# Substitutions in a minibinder against a Methanofollis anti-sigma-factor antagonist

The target is the anti-sigma-factor antagonist from Methanofollis.

Target sequence: MEDQRVAITERPAGDTSVISIVGRLDATSSAAASLALEQSISQGKHAIILDLSDLAYTSSSGLRVFLVALKQMRKAGGEVLIARPTPHVMEVFAIAGFDRIIPIYESVDEALAAAEKA

Starting binder sequence: SRRRIRRLLRRVRRFIYSAMRLRREVRRGAGSDDDDEKLERILELIFFLKDLLDDVQERLREGEEGSEEEREDFEEFEEEIERFKRELEELEQ

Modelled complex:
């Protein structure tokens, strides 16, 4: 069964929110991700960590959601960091040049440590 | 921007060359579980790249307004995108 839905959860870690995105980001599910990220950004946290360890696939629409979130966070004086992209998503990031725009870490703990120093 | 599109297309071309080499190795090689996994990842990337190229093409058509030089550049990008789409279709087979 192909599941095109996405599950998005958020947990606080001090002045940082860790947002886990699970499943597949296509044109339809990207809208839900956009709304969830917009809500998290409005909380005024210093940083948002995108935990992508269970993100199996992303479309170009999904990449745009991440870029919009980055732009919004930076405008508010914060940061967006990425943790644990899957091999497929990491190759997508490399082709699109995303790894030059958003910091990518191999663990949520490393991303949290980096956000604390920023 | 024209510079960002050129850079993206250069990366797509690099991927296509790498994928052609890997597919050739798998078809000539011993065939292994490792090769099957690599081929599956390539097919997923091909699907993503087709989606990305469609998006770039749509954006080019929305920004078609401008001088004759900009219009000619957009036509060159569109021709290159259509060529990449054909090459990606061949890689799927």
């Amino acid at each position: 069964m192909e599941d095109q839905r996405v599950a998005i959860t958020e947990r606080p870690a001090g002045d940082t929110s860790v947002i886990s995105i699970v499943g597949r980001l296509d044109a339809t599910s990207s809208a839900a991700a956009s709304l969830a990220l917009e809500q998290s950004i409005s909380q005024g946290k210093h940083a948002i960590i995108l935990d992508l360890s269970d993100l199996a696939y992303t479309s170009s629409s999904g990449l745009r959601v991440f870029l919009v979130a980055l732009k919004q966070m930076r405008k508010a004086g914060g940061e967006v960091l990425i943790a644990r992209p899957t091999p497929h998503v990491m190759e997508v990031f490399a082709i699109a040049g995303f790894d030059r725009i958003i910091p990518i870490y191999e663990s949520v703990d490393e991303a949290l440590a980096a956000a604390e120093k920023a | 921007s024209r510079r960002r599109i050129r850079r993206l297309l250069r990366r797509v071309r690099r991927f296509i060359y790498s994928a052609m080499r890997l597919r050739r190795e798998v078809r000539r090689g011993a065939g292994s579980d490792d090769d099957d996994e690599k081929l599956e990842r390539i097919l997923e990337l091909i699907f993503f790249l087709k989606d990305l190229l469609d998006d770039v093409q749509e954006r080019l058509r929305e920004g078609e307004e401008g001088s004759e030089e900009e219009r000619e550049d957009f036509e060159e990008f569109e021709e290159e995108i259509e060529r990449f789409k054909r090459e990606l279709e061949e890689l799927e087979q």

All structures and effects on binding described here are a prediction model's estimates, plausible but unmeasured.

## Mutant 1

The starting binder, the first template, receives Arg11Tyr in helix 1 and Leu49Trp in helix 2. Both original residues rest against target Ile95, with Arg11 also near the like-charged target Arg100. According to the prediction, the pair makes the binder worse at holding the target, so neither is kept. No reliable pose emerges, but two bulky rings may crowd Ile95.

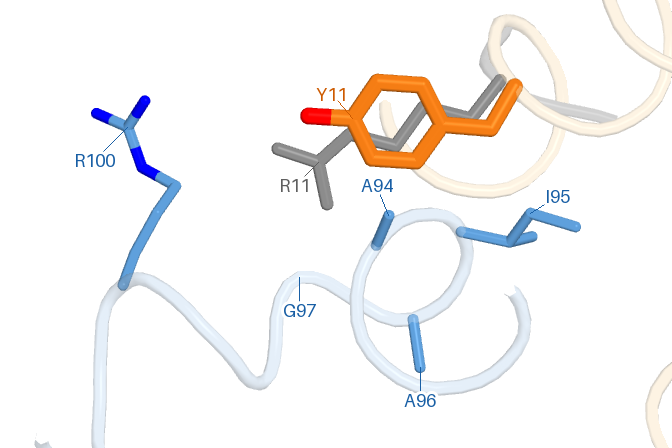
Arg11Tyr overlaid on the template's pose near target Ile95 and Arg100, with the old side chain gray, the new one orange and target residues blue. Only one of the repeated predictions is pictured each time, with dashes for its possible hydrogen bonds; the description keeps to bonds found in a majority of the models.

## Mutant 2

Arg11Leu and Val12Trp change helix 1, where Arg11 leans on target Ile95 and Val12 only grazes it. Swapped into the template, they impair predicted binding and are dropped. The modelled placement is uncertain, and either the lost arginine or the added bulk could be responsible.

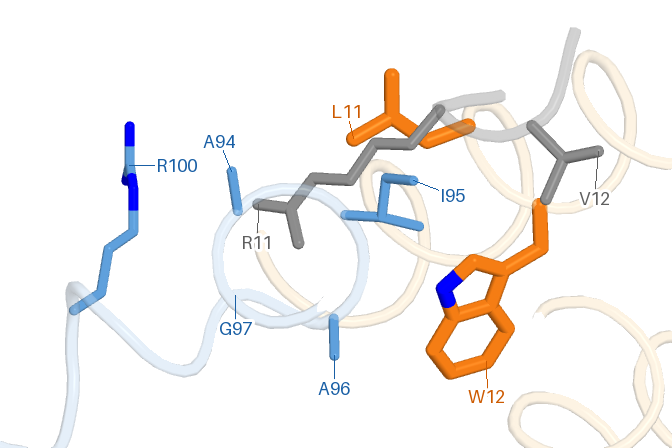
Arg11Leu and Val12Trp beside target Ala94, Ile95 and Arg100.

## Mutant 3

Phe15His replaces a helix 1 residue with no consistent target contact. If it were made, binding would be expected to suffer, so the template stands. There is no dependable pose to explain why.

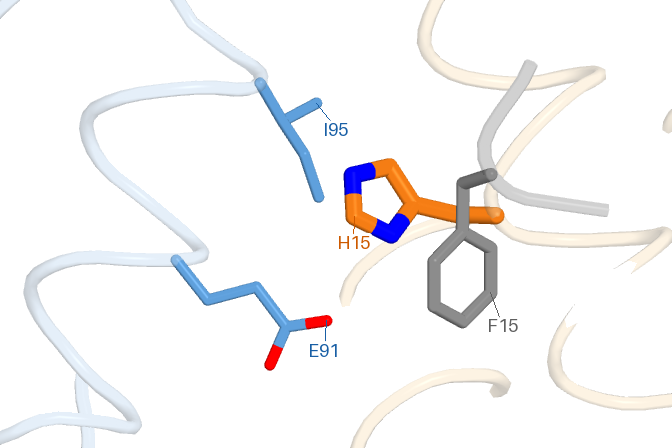
Phe15His with target Glu91 and Ile95.

## Mutant 4

Phe48Trp enlarges a helix 2 ring that sits against target Ser59, Leu63 and Val92. With it, the modelled binder appears to bind less tightly, and Phe48 stays. The new contacts are unresolved, though the indole may be too large for this patch.

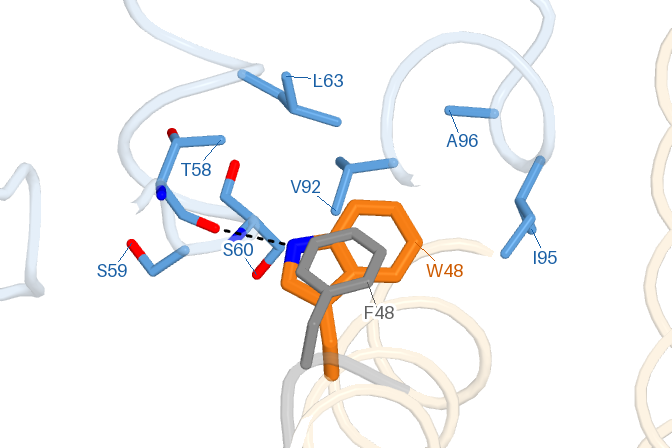
Phe48Trp among target Ser59, Leu63 and Val92.

## Mutant 5

Glu44Lys and Phe47Glu alter helix 2, where Glu44 brushes target His88 and Phe47 lies against target Tyr57. With both, the predicted association improves, and this mutant becomes the template. Lys44 packs against His88, while Glu47 retains the Tyr57 contact and forms a salt bridge to target Arg24. Better charge matching near Arg24 is a likely reason, although neither substitution is tested alone.

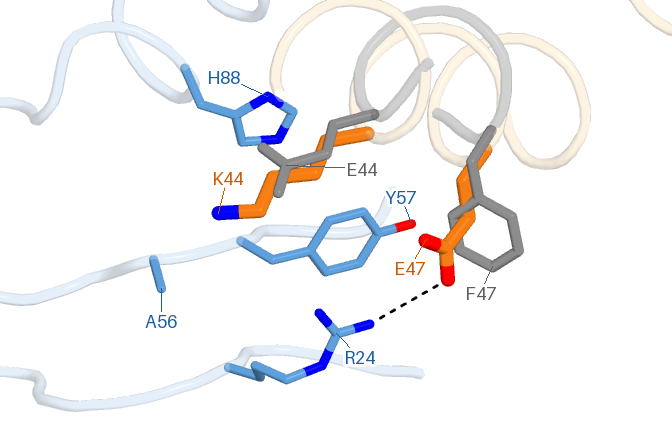
Glu44Lys and Phe47Glu with target Arg24, Tyr57 and His88.

## Mutant 6

Phe48Asn puts a small amide in place of the ring touching target Ser59, Leu63 and Val92. The prediction makes this binder far worse at holding the target, and it is set aside. No clear pose results, but asparagine is presumably too short and polar to cover the leucine and valine.

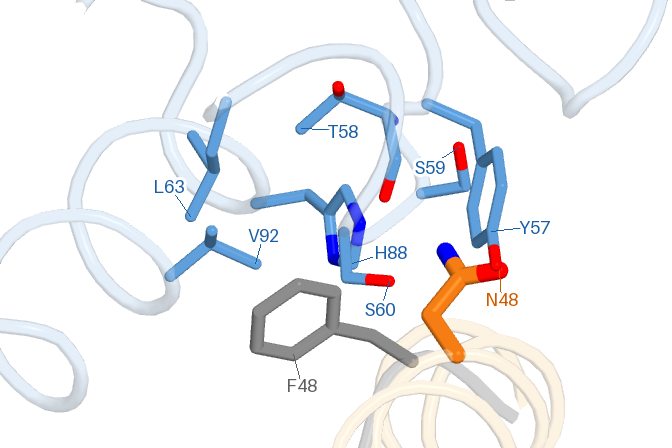
Phe48Asn overlaid on the template's pose near target Ser59, Leu63 and Val92.

## Mutant 7

Glu47Phe restores the starting residue where glutamate meets target Arg24 and Tyr57, and Phe48Glu replaces the ring on target Leu63 and Val92. Introduced into the template, they severely impair computed binding and are discarded. The pose is uncertain, but losing a salt bridge and pressing a carboxylate against nonpolar residues could both contribute.

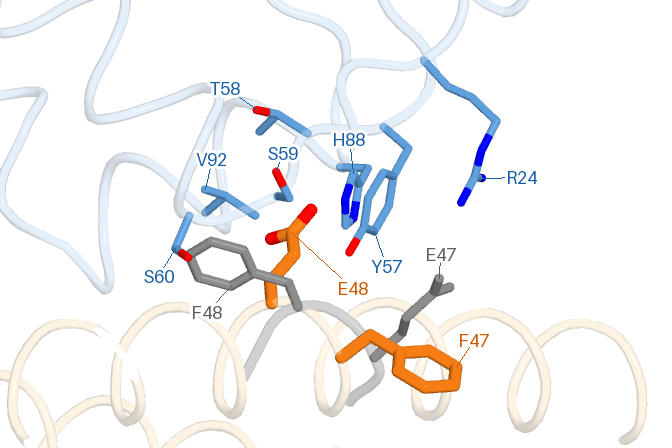
Glu47Phe and Phe48Glu overlaid on the template's pose near target Arg24, Tyr57 and Val92.

## Mutant 8

Phe15His in helix 1 is paired with Leu52Phe in helix 2. In this template Phe15 just reaches target Ile95, and Leu52 rests on target Ser60. If both were made, binding would be expected to improve greatly, so they are carried forward.

His15 hydrogen-bonds to target Glu91 and packs against it and Ile95, while Phe52 also settles on Ile95. The pair plausibly gives the acid a polar partner and buries more of the isoleucine. Since Phe15His alone is unfavorable in mutant 3, either Phe52 drives the gain or histidine needs the changed surroundings.

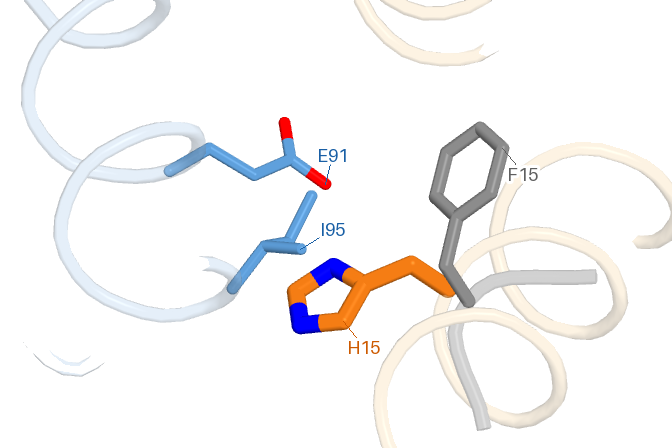
Phe15His beside target Glu91 and Ile95.

## Mutant 9

Phe48Pro replaces the ring now touching target Tyr57, Ser59, Leu63, Val92 and Ile95, and Glu87Met changes a helix 3 residue with no lasting target contact. With these, the binder is predicted to bind far less tightly, and the template is unchanged. No trustworthy pose emerges. Proline is the likelier cause, as it removes the ring and tends to disrupt helices.

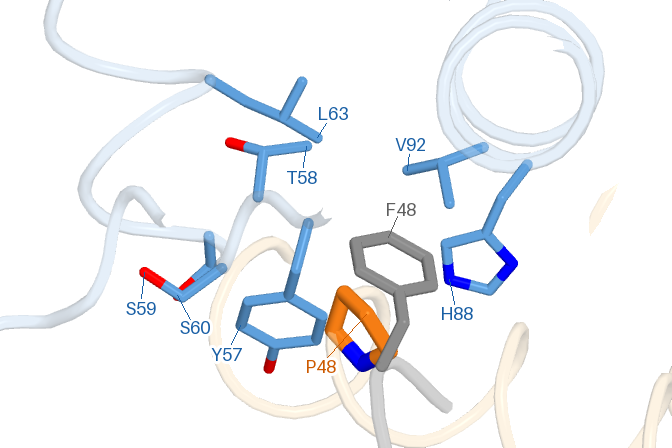
Phe48Pro near target Tyr57, Leu63 and Val92.

## Mutant 10

Arg11Glu reverses the charge of a residue hydrogen-bonded to the backbone of target Ile95. Asp51Leu replaces a helix 2 residue that touches target Ser59 and hydrogen-bonds to the backbone and side chain of target Ser60. With both, the modelled association deteriorates sharply, and neither is retained. The new contacts are unknown, but neither replacement has the chemistry to reproduce its predecessor's hydrogen bonds.

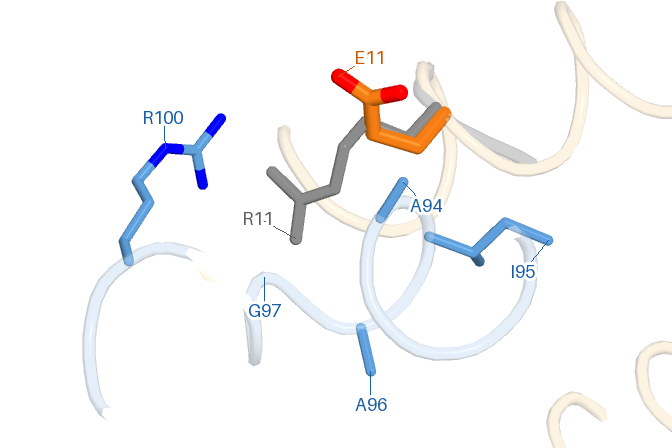
Arg11Glu overlaid on the template's pose near target Ile95 and Arg100.

## Mutant 11

Phe48Tyr adds a hydroxyl to the ring on the target's Leu63 and Val92 patch. Asp55Phe replaces a helix 2 residue that touches target Ser60 and forms a salt bridge with target Arg64. According to the prediction, the binder holds the target less well, so the template stays.

Tyr48 loses target Tyr57 and Leu63, and Phe55 keeps only Ser60. Hydrogen bonds from binder His15 to target Glu91 and from binder Lys44 to the target Ala56 backbone also vanish. The missing salt bridge and a shifted ring may both matter.

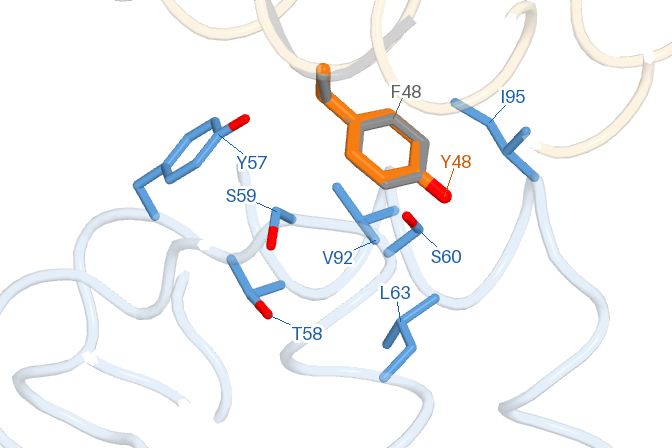
Phe48Tyr among target Tyr57, Ser59, Leu63 and Val92.

## Mutant 12

Lys44Glu reverts a residue that touches target His88 and hydrogen-bonds to the target Ala56 backbone, while Asp55Glu lengthens the partner of target Arg64. Swapped into the template, they weaken predicted binding and are dropped.

Glu55 preserves the existing contacts, and Glu44 trades the Ala56 bond for a salt bridge to target Arg24. Binder Arg7 also ends up near target Arg100. The new salt bridge may not offset that repulsion and the lost hydrogen bond.

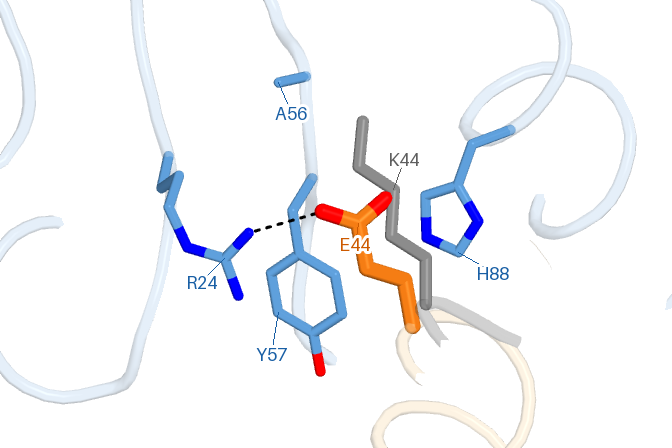
Lys44Glu with target Arg24, Ala56 and His88.

## Mutant 13

His15Arg replaces the residue against target Glu91 and Ile95, and Phe48Tyr again modifies the ring on target Leu63 and Val92. If both were made, binding would be expected to suffer badly, so neither is adopted. The pose is unresolved. Arginine could pair with Glu91 but may be too long here, and the tyrosine hydroxyl may be costly to bury.

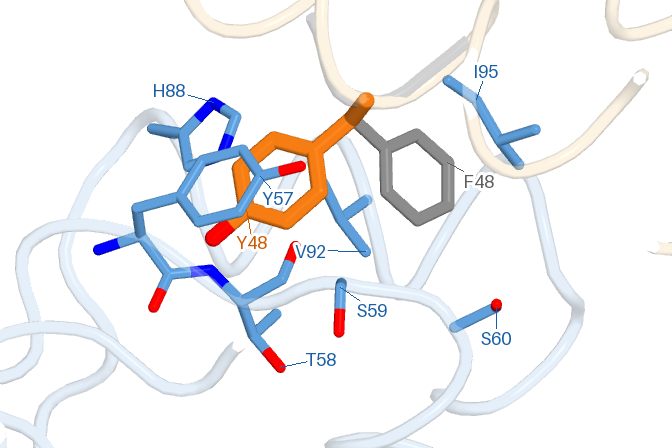
Phe48Tyr overlaid on the template's pose near target Tyr57, Ser59 and Val92.

## Mutant 14

Arg11Phe alone replaces the hydrogen-bond donor to the backbone of target Ile95. With it, the modelled binder appears to bind far less tightly, and Arg11 stays. Phe11 lies against target Ala94 and Ile95, while binder His15 and Leu45 lose contact with target Glu91. Nonpolar packing seems a poor substitute for a backbone bond that may help position helix 1.

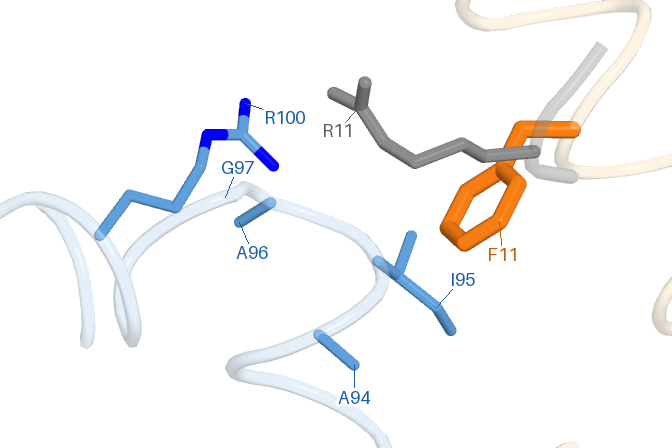
Arg11Phe beside target Ala94, Ile95 and Arg100.

## Mutant 15

Phe48Leu puts a smaller hydrophobic residue where the ring spans target Tyr57, Ser59, Leu63, Val92 and Ile95. With it, the computed association deteriorates steeply, and the template keeps Phe48. Although no reliable pose is available, the result suggests that the ring's size and flatness matter as well as its hydrophobicity.

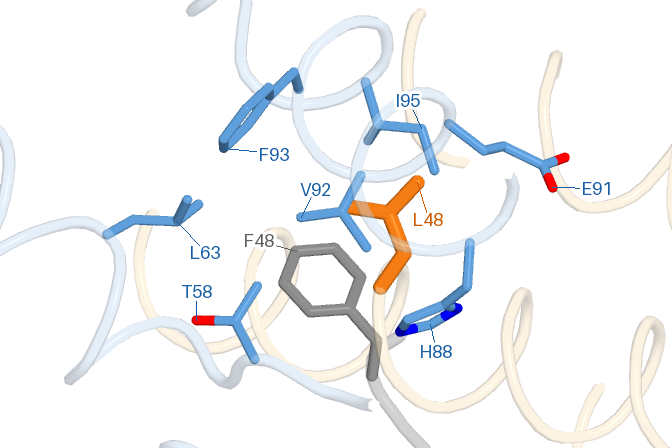
Phe48Leu overlaid on the template's pose near target Leu63, Val92 and Ile95.

## Mutant 16

Leu43Arg changes a helix 2 residue with no persistent target contact. According to the prediction, it makes the binder better at holding the target, and it joins the template. Arg43 lies near the like-charged target Arg24, and binder Asp55 stops touching target Ser60, so these contacts do not explain the gain.

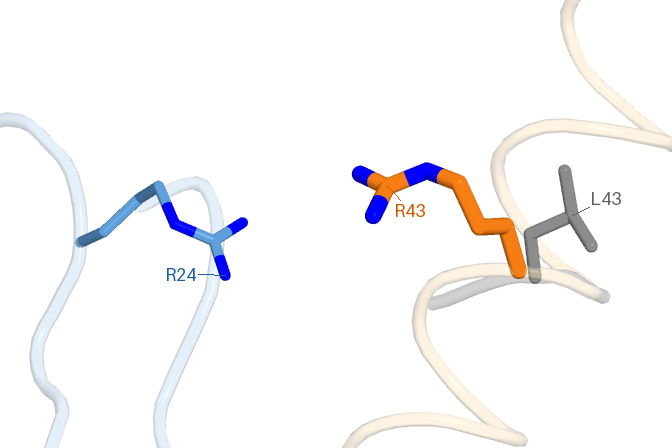
Leu43Arg with target Arg24.

## Mutant 17

Glu47Trp replaces the partner of target Arg24 and Tyr57, and Phe48Val shrinks the residue on target Tyr57, Ser59, Leu63 and Val92. Placed in the template, they strongly impair predicted binding and are discarded.

Trp47 meets Tyr57 and Ser59 without a salt bridge, and Val48 reaches only target Val92 and Ile95. Binder Phe52 picks up target Ser60, Leu63 and Val92, while binder Arg11 and His15 lose hydrogen bonds to target Ile95 and Glu91. The binder may be shifting to fill the vacated space at the expense of helix 1.

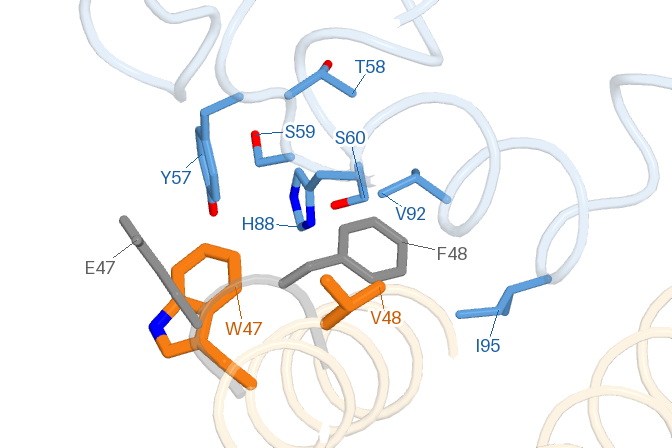
Glu47Trp and Phe48Val near target Tyr57, Ser59, Val92 and Ile95.

## Mutant 18

Arg11Met and Lys44Gln replace residues that hydrogen-bond to the target backbone, Arg11 at Ala94 and Ile95 and Lys44 at Ala56. If both were made, binding would be expected to fall sharply, so the template stands.

Met11 merely rests on Ile95, and binder Leu49 loses that contact. Gln44 keeps the Ala56 bond and target His88 but leaves target Tyr57. Loss of the arginine's bonds is a plausible cause, as in mutant 14, though glutamine may contribute.

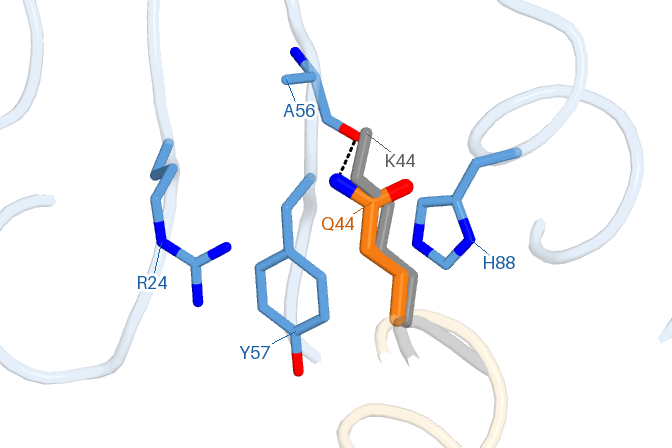
Lys44Gln with target Ala56, Tyr57 and His88.

## Mutant 19

Arg11Phe and His15Val replace the helix 1 residues bonded, respectively, to the target's Ala94 and Ile95 backbone and to its Glu91. With both, the binder is predicted to bind far less tightly, and neither is kept.

Both new residues touch Ile95, and Phe11 also reaches target Ala96. Binder Ser18 takes over bonding to Glu91, but binder Asp51 loses its bond to the target Ser60 backbone. Again, nonpolar contact seems unable to replace the polar anchors.

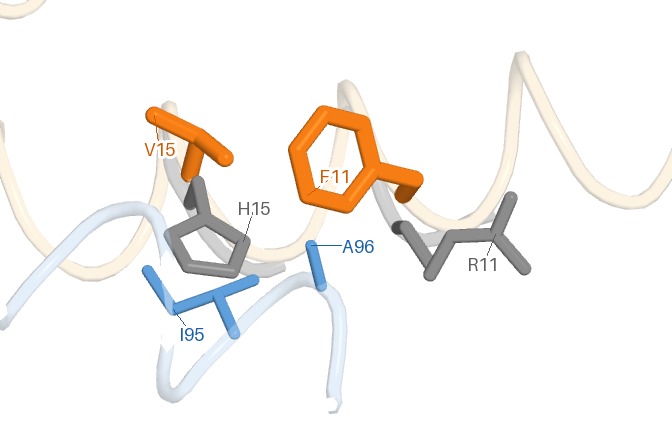
Arg11Phe and His15Val near target Ile95 and Ala96, with the template overlaid on the mutant's pose.

## What the predictions favor

The best design is mutant 16, which carries Phe15His, Leu43Arg, Glu44Lys, Phe47Glu and Leu52Phe. It is predicted to bind far better than the start, with a confidently modelled interface.

Final binder sequence: SRRRIRRLLRRVRRHIYSAMRLRREVRRGAGSDDDDEKLERIRKLIEFLKDFLDDVQERLREGEEGSEEEREDFEEFEEEIERFKRELEELEQ

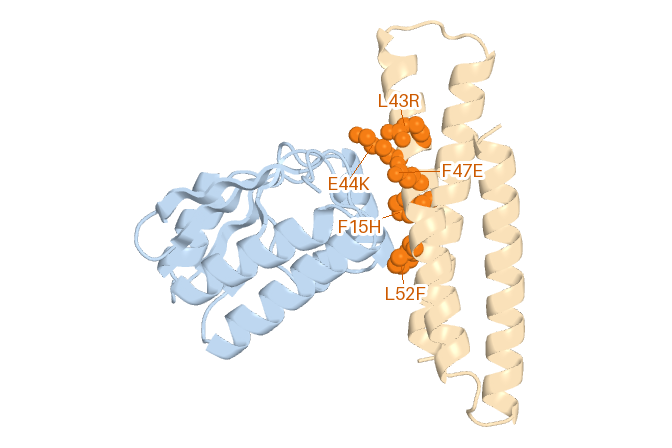
The whole final complex, with the target pale blue, the binder pale orange and side chains that differ from the start as orange spheres.

The predictions favor a hydrophobic center, with binder Phe48 on target Tyr57, Ser59, Leu63 and Val92, and binder Leu49 and Phe52 covering target Ile95.

Around it, they favor matched polar side chains. On binder helix 1, Arg11 donates hydrogen bonds to the target backbone at Ala94 and Ile95, and His15 bonds to target Glu91. On helix 2, Lys44 bonds to the target Ala56 backbone, while the acids Glu47, Asp51 and Asp55 meet target Arg24, Ser60 and Arg64, respectively. Apart from Arg11, support for these comes from paired substitutions. Binder Arg43 is also favored, for unclear reasons.

The predictions argue against replacing binder Phe48, since every mutant that does so fares worse, whether the newcomer is larger, smaller or more polar. They also disfavor trading the polar anchors, especially Arg11, for hydrophobic residues, even where that removes a like charge near the target.